User: How does a small protein grip a site where positively charged side chains sit beside greasy patches, mostly on loops? The target is bifunctional 4-hydroxy-2-oxoglutarate aldolase/2-dehydro-3-deoxy-phosphogluconate aldolase from Actinomycetes, and the binder is a 77-residue minibinder.

Target sequence: MTAKQTLDRVRDSGVVAIVRTTSTDDARAQVATLLDAGLRVVEVSLTTPGAIEVIAEYADTPDAVIGAGTVLDTTAAQNVIDAGAQIIVSPDFNEDVVRLAADRDIASLPGCLTPTEMMRATRAGATAVKIFPAHIWTPGALSGMLQALPDLRCVPTGGVSPGSAPDWIGAGAVAVGVGAALTRVDDPAAQARALLASIAQARGDQ

Starting binder: SPFVDVDLVNPAFREEFVRQLPEGEAEKARQLEAAGIEGLTDHQEFLVFIEQLDEENPDLFRNVVRLRYGLPLEDDQ

Modelled complex:
């Protein structure tokens, strides 16, 4: 899958689901639950025990993007690409990670906080930029920035809730990154379906 | 600059910043220190820490982030 094809799937999803657990078995269960509920983009954080194994197990899932999160250096990036990761997600902008992903035509989502970081990441070959921590941004600030920099592809992450996700999408976000607010609830499958429906509604797809 | 990444993780600066807060905000700042932000000197380590915090304790995540970037602390959001 090319970086452009992955971007199209991230945009169609509107959500990058984040799996970060304390056991390999919990990660497997969360990935399976989210995919069965209709989520199509799932990143497994490398802070999760056995994350590379879980990525490899799900890499060939039809119509899904399985990625790696918390990818901090090129060694980690090479390892997760070899495991079949289709998107490389990071909390920071490491130019070497972004360039390695671009050279392999693998999508990357480096974390950026400022427009200058976002532009530098994009010029280095980032597929989109993770706005992290999104809590210090607002949908209005995103909308304002995109008026000046309309080609930026942004994924607000960190403090994003199912309740706020439609506002981010309406402000021009490509997708939102959502973790515990999706996965650490009584019924993650129901939450996932509700989140996808609310994004579709914000886009006028209903 | 809210992006001088080591200032809020520097113990001496952090202690002075907390001492100047209103009492309610000072208590939240002490909770942030108890949560283990103390000793983080690398920006990448800080970002990994707040990724984990967003997973485990969203209320504390919001206030750690607000402290780092010089925003007023919140009580319950």
């Amino acid at each position: 899958m090319t970086a452009k094809q992955t971007l199209d799937r991230v945009r169609d999803s509107g959500v990058v689901a984040i799996v970060r657990t304390t056991s390999t078995d919990d990660a497997r269960a969360q990935v399976a639950t989210l995919l069965d509920a209709g989520l199509r983009v799932v990143e497994v954080s490398l802070t999760t025990p056995g994350a590379i194994e879980v990525i490899a197990e799900y890499a060939d899932t039809p119509d899904a993007v399985i990625g790696a999160g918390t990818v901090l250096d090129t060694t980690a990036a090479q390892n997760v690409i070899d495991a079949g990761a289709q998107i490389i997600v990071s909390p920071d902008f490491n130019e070497d990670v972004v360039r390695l992903a671009a050279d392999r035509d693998i999508a990357s989502l480096p974390g950026c906080l400022t427009p200058t970081e976002m532009m530098r990441a994009t010029r280095a070959g980032a597929t989109a930029v993770k706005i992290f921590p999104a809590h210090i941004w607002t949908p209005g600030a995103l909308s304002g920035m995109l008026q000046a920099l309309p080609d930026l592809r942004c994924v607000p992450t960190g403090g994003v809730s199912p309740g706020s996700a439609p506002d981010w999408i309406g402000a021009g976000a490509v997708a939102v990154g959502v973790g515990a607010a999706l996965t650490r609830v009584d019924d993650p499958a129901a939450q996932a379906r509700a989140l996808l429906a609310s994004i579709a509604q914000a886009r006028g797809d209903q | 600059s809210p992006f001088v990444d080591v200032d809020l993780v520097n113990p001496a600066f952090r202690e002075e910043f907390v001492r100047q807060l209103p009492e309610g905000e000072a208590e939240k700042a002490r909770q942030l220190e108890a949560a283990g932000i103390e000793g983080l000197t690398d920006h990448q380590e800080f970002l990994v820490f707040i990724e984990q915090l967003d997973e485990e304790n969203p209320d504390l995540f919001r206030n750690v982030v607000r402290l780092r970037y010089g925003l007023p602390l919140e009580d319950d959001q």

Expert: It has to pair the charges while covering the nonpolar surface. In the starting model, the binder's second helix offers acidic groups to target R20, K130 and R184, and hydrophobic ones to target L72, P91 and F132. Its third helix lies along target P133, H135 and I136. All structures and outcomes here come from computed predictions, not measurements.

User: Each step swaps binder residues in the baseline, the best design so far. What does V18→A/Q31→E/E55→Q do?

Expert: It ranks about the same, so the baseline stays. Binder positions 18 and 31, in the first helix, make no lasting contact before or after. In the second helix, neutral Q55 gives up the salt bridge to target R184 but makes a backbone hydrogen bond with it, which may compensate.

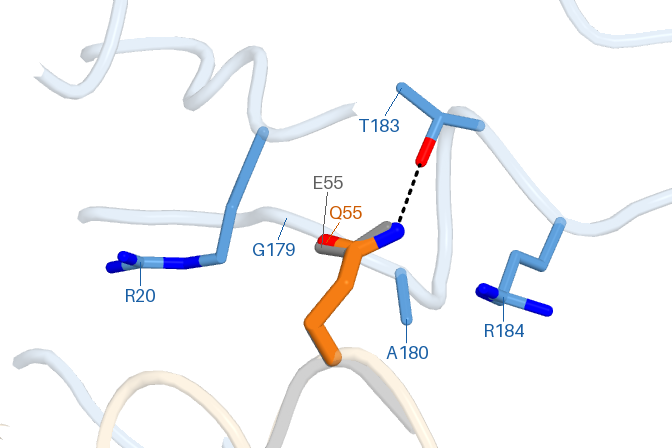
E55→Q beside target R20, A180 and R184, with the old side chain gray, the new one orange and target residues blue. Each close-up shows one of several predicted models, with close polar atoms joined by dashes; the text follows the consensus of the predictions, so the two can differ.

User: What about F3→Y/L47→Y/R66→Q?

Expert: That ranks far lower, with no reliable placement of the binder. In the baseline, binder F3 touches target L113 and T114, binder L47 rests against target P91, D92 and F132, and binder R66 hydrogen-bonds to target H135. Tyrosine may be too bulky at 47, but no swap is isolated.

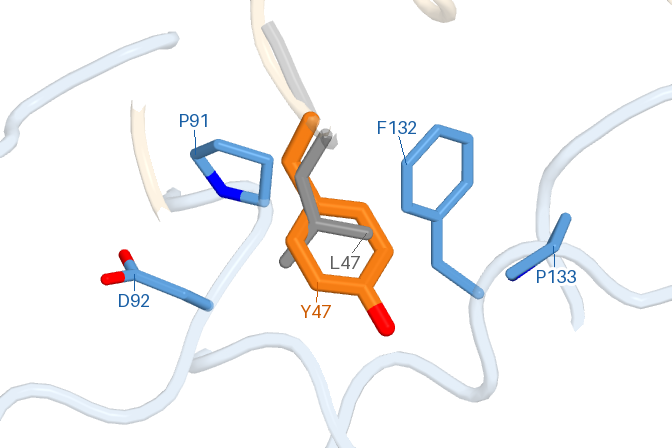
L47→Y near target P91, D92 and F132.

User: And Q44→Y/E51→S/Q52→A, all in the second helix?

Expert: It ranks far worse, and the binder's position becomes uncertain. Binder E51 ordinarily forms salt bridges with target R20 and K130, which short, neutral serine cannot replace. The step also risks binder Q44's hydrogen bonds to target L72 and D92, while binder Q52 has little contact to lose.

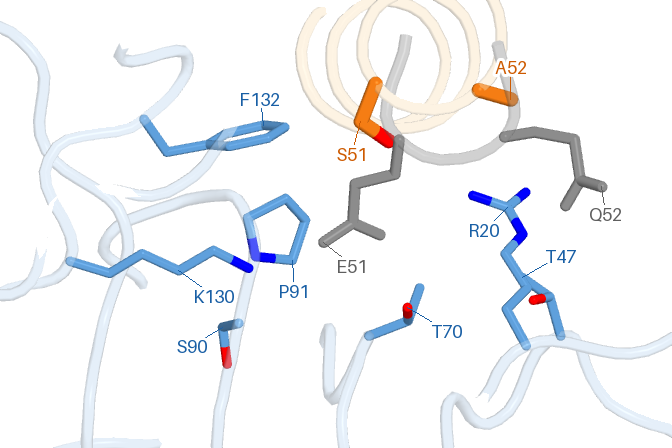
E51→S/Q52→A with target R20, T47, T70 and K130.

User: How does V48→S/R66→M/L71→M fare?

Expert: Much lower in rank, without a dependable complex. Serine puts a polar group where binder V48 meets target T70 and L72, and methionine cannot reproduce binder R66's hydrogen bond. Binder L71, a loop residue against target I136, changes shape too. Any of these could matter.

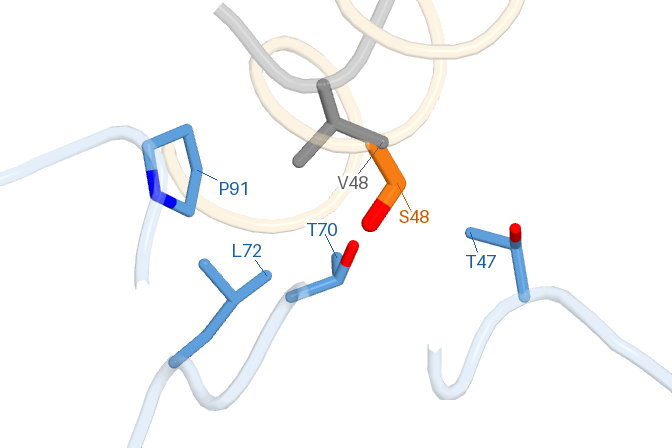
V48→S beside target T70, L72 and P91.

User: What happens with Q52→F/E55→S/R62→N?

Expert: The design ranks far worse and has no settled pose. Serine probably cannot reach as binder E55 does to target R20, A180 and R184, and asparagine may fall short of binder R62's contact with target H135.

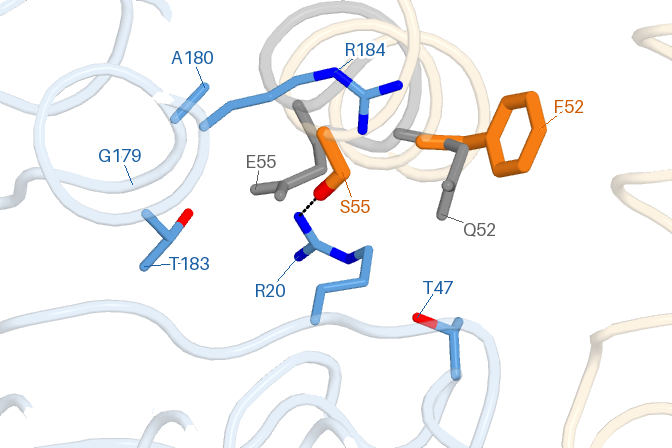
E55→S/Q52→F near target R20, A180 and R184.

User: And E51→R/E55→Q/R62→F?

Expert: This ranks far lower, leaving no trustworthy interface. Arginine at binder position 51 would face positive target R20 and K130, so repulsion is a reasonable inference. Q55 is tolerated in the first step, but F62 could share the blame.

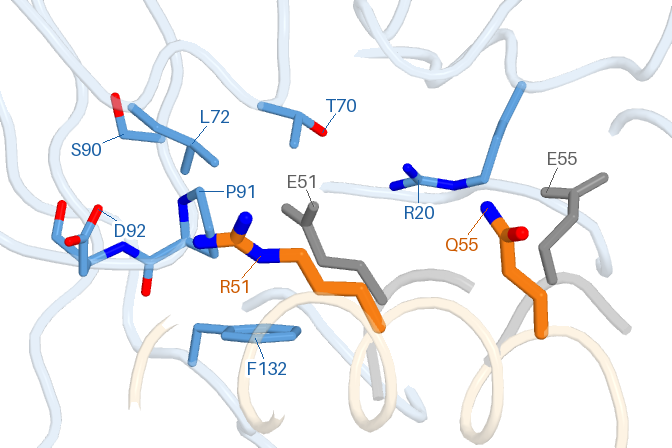
E51→R/E55→Q laid onto the earlier design's pose, near target R20, T70, P91 and F132.

User: What does L47→F/E55→M/F61→Y give?

Expert: A lower rank. Binder M55 still lies against target R184 but forms no salt bridge, and binder F47 loses touch with target D92. Binder Y61 adds contact with target H135, yet binder Y69 and L71 part from target P133 and I136, respectively. The larger side chains may unsettle the neighbouring fit.

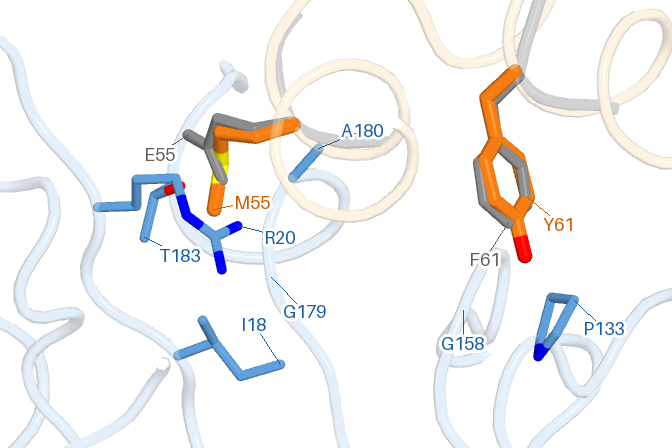
E55→M/F61→Y with target R20, P133, G158 and A180.

User: How about Q44→K/E51→D/E74→M?

Expert: It ranks much worse, and the binder cannot be placed with confidence. Aspartate keeps binder E51's charge but is a carbon shorter, so reach may matter. Alternatively, lysine may disrupt binder Q44's hydrogen bonding. Binder E74, in a loop, only grazes target H135 in the baseline.

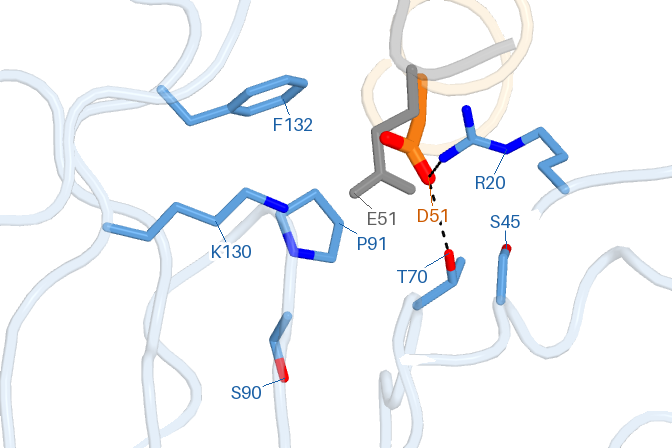
E51→D among target R20, T70, K130 and F132.

User: And E55→Q/V65→I/E74→W?

Expert: That ranks far lower, with no clear bound arrangement. Binder V65, in the third helix, sits against target P133, where isoleucine's extra carbon might crowd the fit. The large tryptophan at binder position 74 is another suspect.

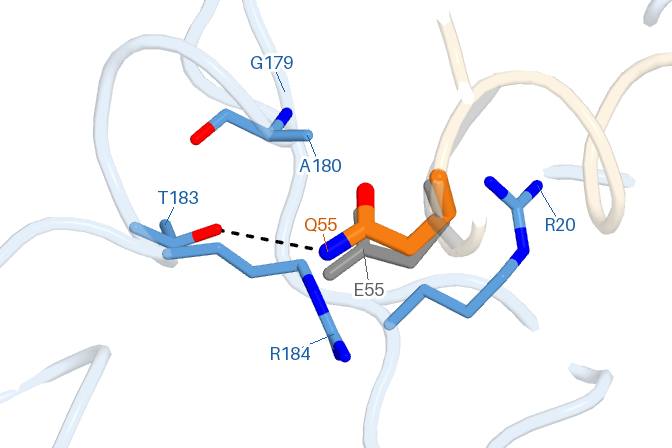
E55→Q near target R20, A180 and R184.

User: What comes of V18→A/Q52→F/E55→Q?

Expert: It ranks higher and becomes the baseline. Binder Q55 hydrogen-bonds to the backbone of target R20 and A180, while binder E56 takes over the salt bridge to target R184. Binder F52 only brushes target R20, and binder A18 has no stable contact. Target L72 gains binder I37 as a neighbour, though binder Q44 and V48 lose some packing. The first step also contains A18 and Q55, so F52 or the combination may be responsible.

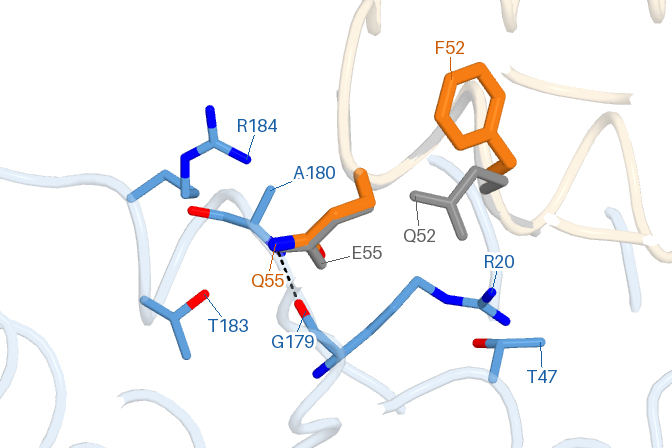
E55→Q/Q52→F beside target R20, T47, A180 and R184.

User: From there, what about Q31→F/Q44→R/Y69→W?

Expert: The rank is far worse and the pose unreliable. In this baseline, binder Q31 touches target T47 and T70, binder Q44 hydrogen-bonds to target D92, and binder Y69 nestles among target L113, P133 and I136. Every replacement is larger, so crowding is plausible.

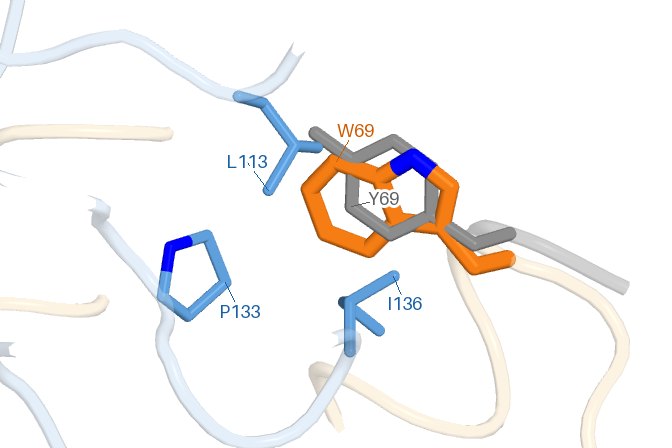
Y69→W with target L113, P133 and I136.

User: And G24→A/R30→A/Q31→E, in the first helix?

Expert: This ranks better, and the swaps carry forward. Binder E31 forms a salt bridge with target R20 while staying against target T47, and binder V48 replaces I37 against target L72. Neither alanine holds a contact, though replacing glycine may steady the helix and removing arginine may ease repulsion. E31 brings no gain in the first step's combination, so it cannot simply take the credit.

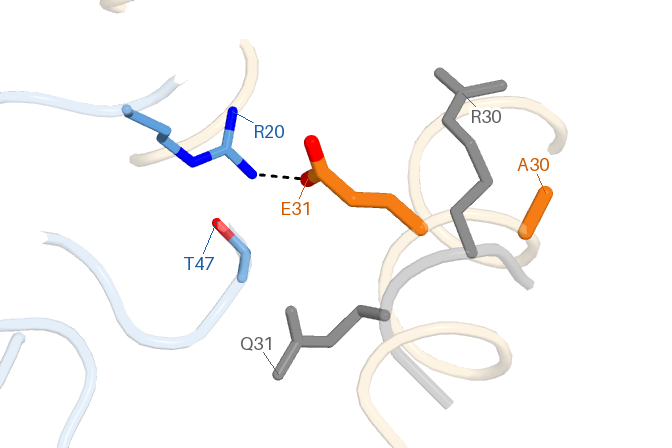
Q31→E/R30→A near target R20 and T47, with the old binder laid onto the new pose.

User: What does E31→H/I50→F do?

Expert: It ranks much lower. Binder H31 hydrogen-bonds to the backbone of target T21, but the salt bridge to target R20 is gone. In the second helix, binder F50 keeps target F132 and loses target P133. Binder V48, Q55 and F61 shed contacts too, suggesting a wider shift in the fit.

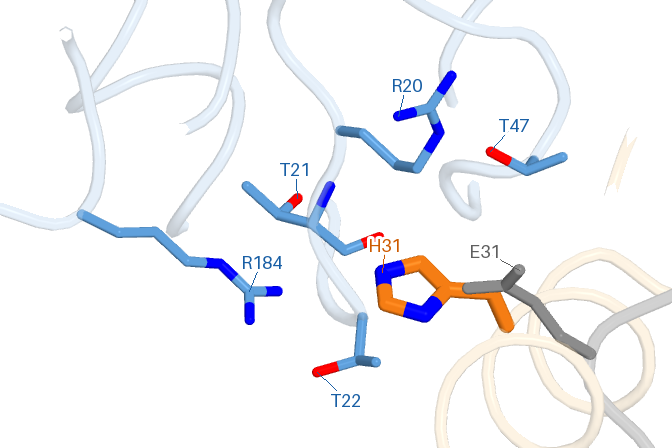
E31→H beside target R20, T21, T22 and T47.

User: How does P22→A/D59→E fare?

Expert: It ranks higher, giving a new baseline. Neither position has a persistent target contact before or after, so contacts don't explain the gain. Alanine and glutamate generally suit helices better than proline and aspartate, which may help the binder's first and third helices.

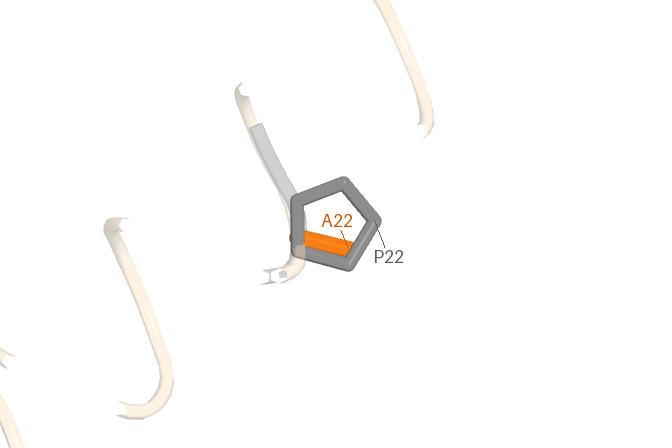
P22→A, with no target residue close enough to be drawn.

User: And F61→M/R66→K/Y69→D, in the third helix?

Expert: Far worse in rank. Binder M61 keeps target P133 and H135 but loses target G158. Binder K66 no longer holds target H135, and binder D69 leaves the patch of target L113, P133 and I136. A small charged group probably suits that nonpolar surface poorly, although the swaps' effects can't be separated.

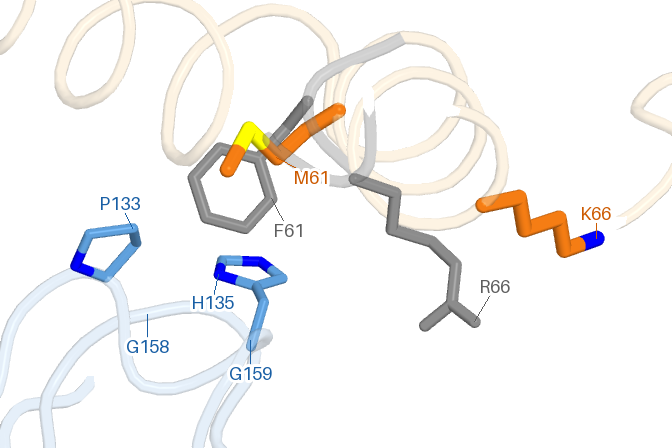
F61→M/R66→K near target P133, H135 and G158.

User: What about E56→W/R66→F/L71→F?

Expert: The variant ranks far lower, with no convincing docked structure. These aromatic residues cannot recreate binder E56's salt bridge to target R184 or binder R66's hydrogen bond to target H135. Binder F71 may also fit target I136 less well than leucine does.

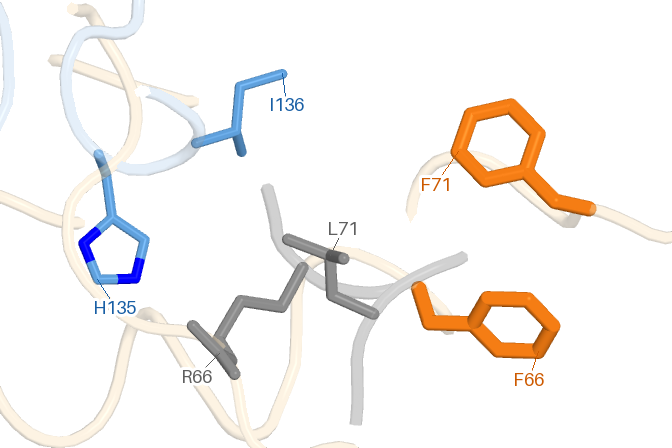
L71→F/R66→F laid onto the earlier design's pose, beside target H135 and I136.

User: What happens with E31→Q/F52→Q/Q55→E?

Expert: The rank is essentially unchanged, and the baseline stays. Binder Q31 loses the salt bridge to target R20, binder E55 reclaims target R184 from binder E56, and position 52 remains marginal. These swaps restore starting residues at no clear cost, which suggests that the swaps with little target contact account for much of the progress.

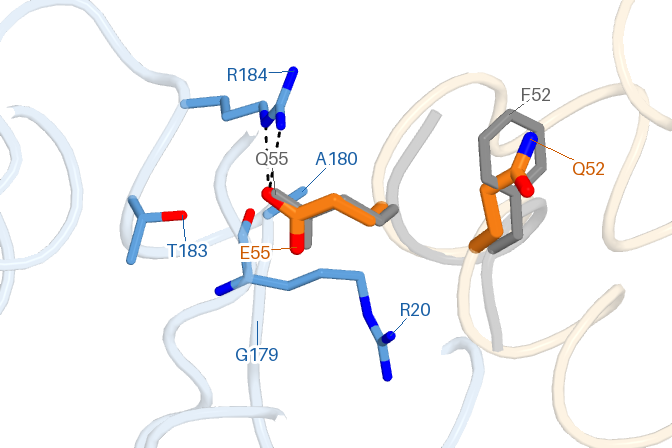
Q55→E/F52→Q with target R20, A180 and R184.

User: Which design is best overall?

Expert: The one carrying V18→A/P22→A/G24→A/R30→A/Q31→E/Q52→F/E55→Q/D59→E. It ranks far higher than the start, and its interface is predicted with confidence.

Final binder: SPFVDVDLVNPAFREEFARQLAEAEAEKAAELEAAGIEGLTDHQEFLVFIEFLDQENPELFRNVVRLRYGLPLEDDQ

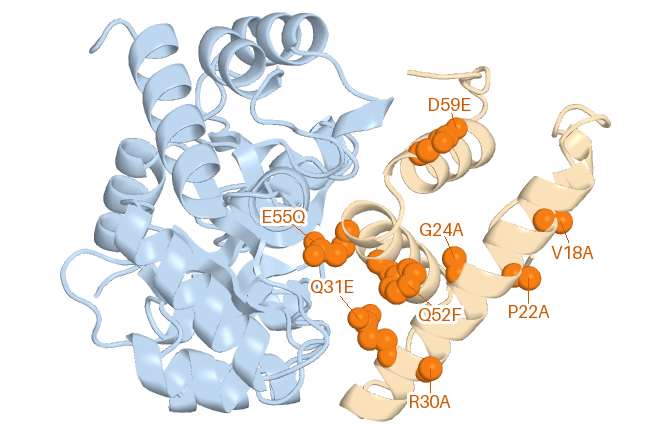
The whole final complex, with the target pale blue, the binder pale orange and side chains that differ from the start as orange spheres.

User: So what does this target want from a binder?

Expert: The predictions favor acidic side chains facing its basic ones. Binder E51 is central, pairing with target R20 and K130 and hydrogen-bonding to target T70. Target R184 accepts glutamate from binder position 55 or 56, and binder E31 offers an apparently optional bridge to target R20. Binder Q44, D54 and R66 add hydrogen bonds to target D92, G159 and H135, respectively.

Around these, the models favor modestly sized aliphatic residues: binder L47, V48 and I50 over target L72, P91 and F132. Binder F61, V65, Y69 and L71 supply rings and branched chains for the surface around target P133 and I136. Away from the contacts, helix-friendly residues accompany the gains.

The predictions argue against shortening binder E51 or reversing its charge, replacing Q44 or R66, and making the hydrophobic contact residues bulkier or more polar. Each warning rests on swaps made in groups, and whether any of these designs really binds is unknown.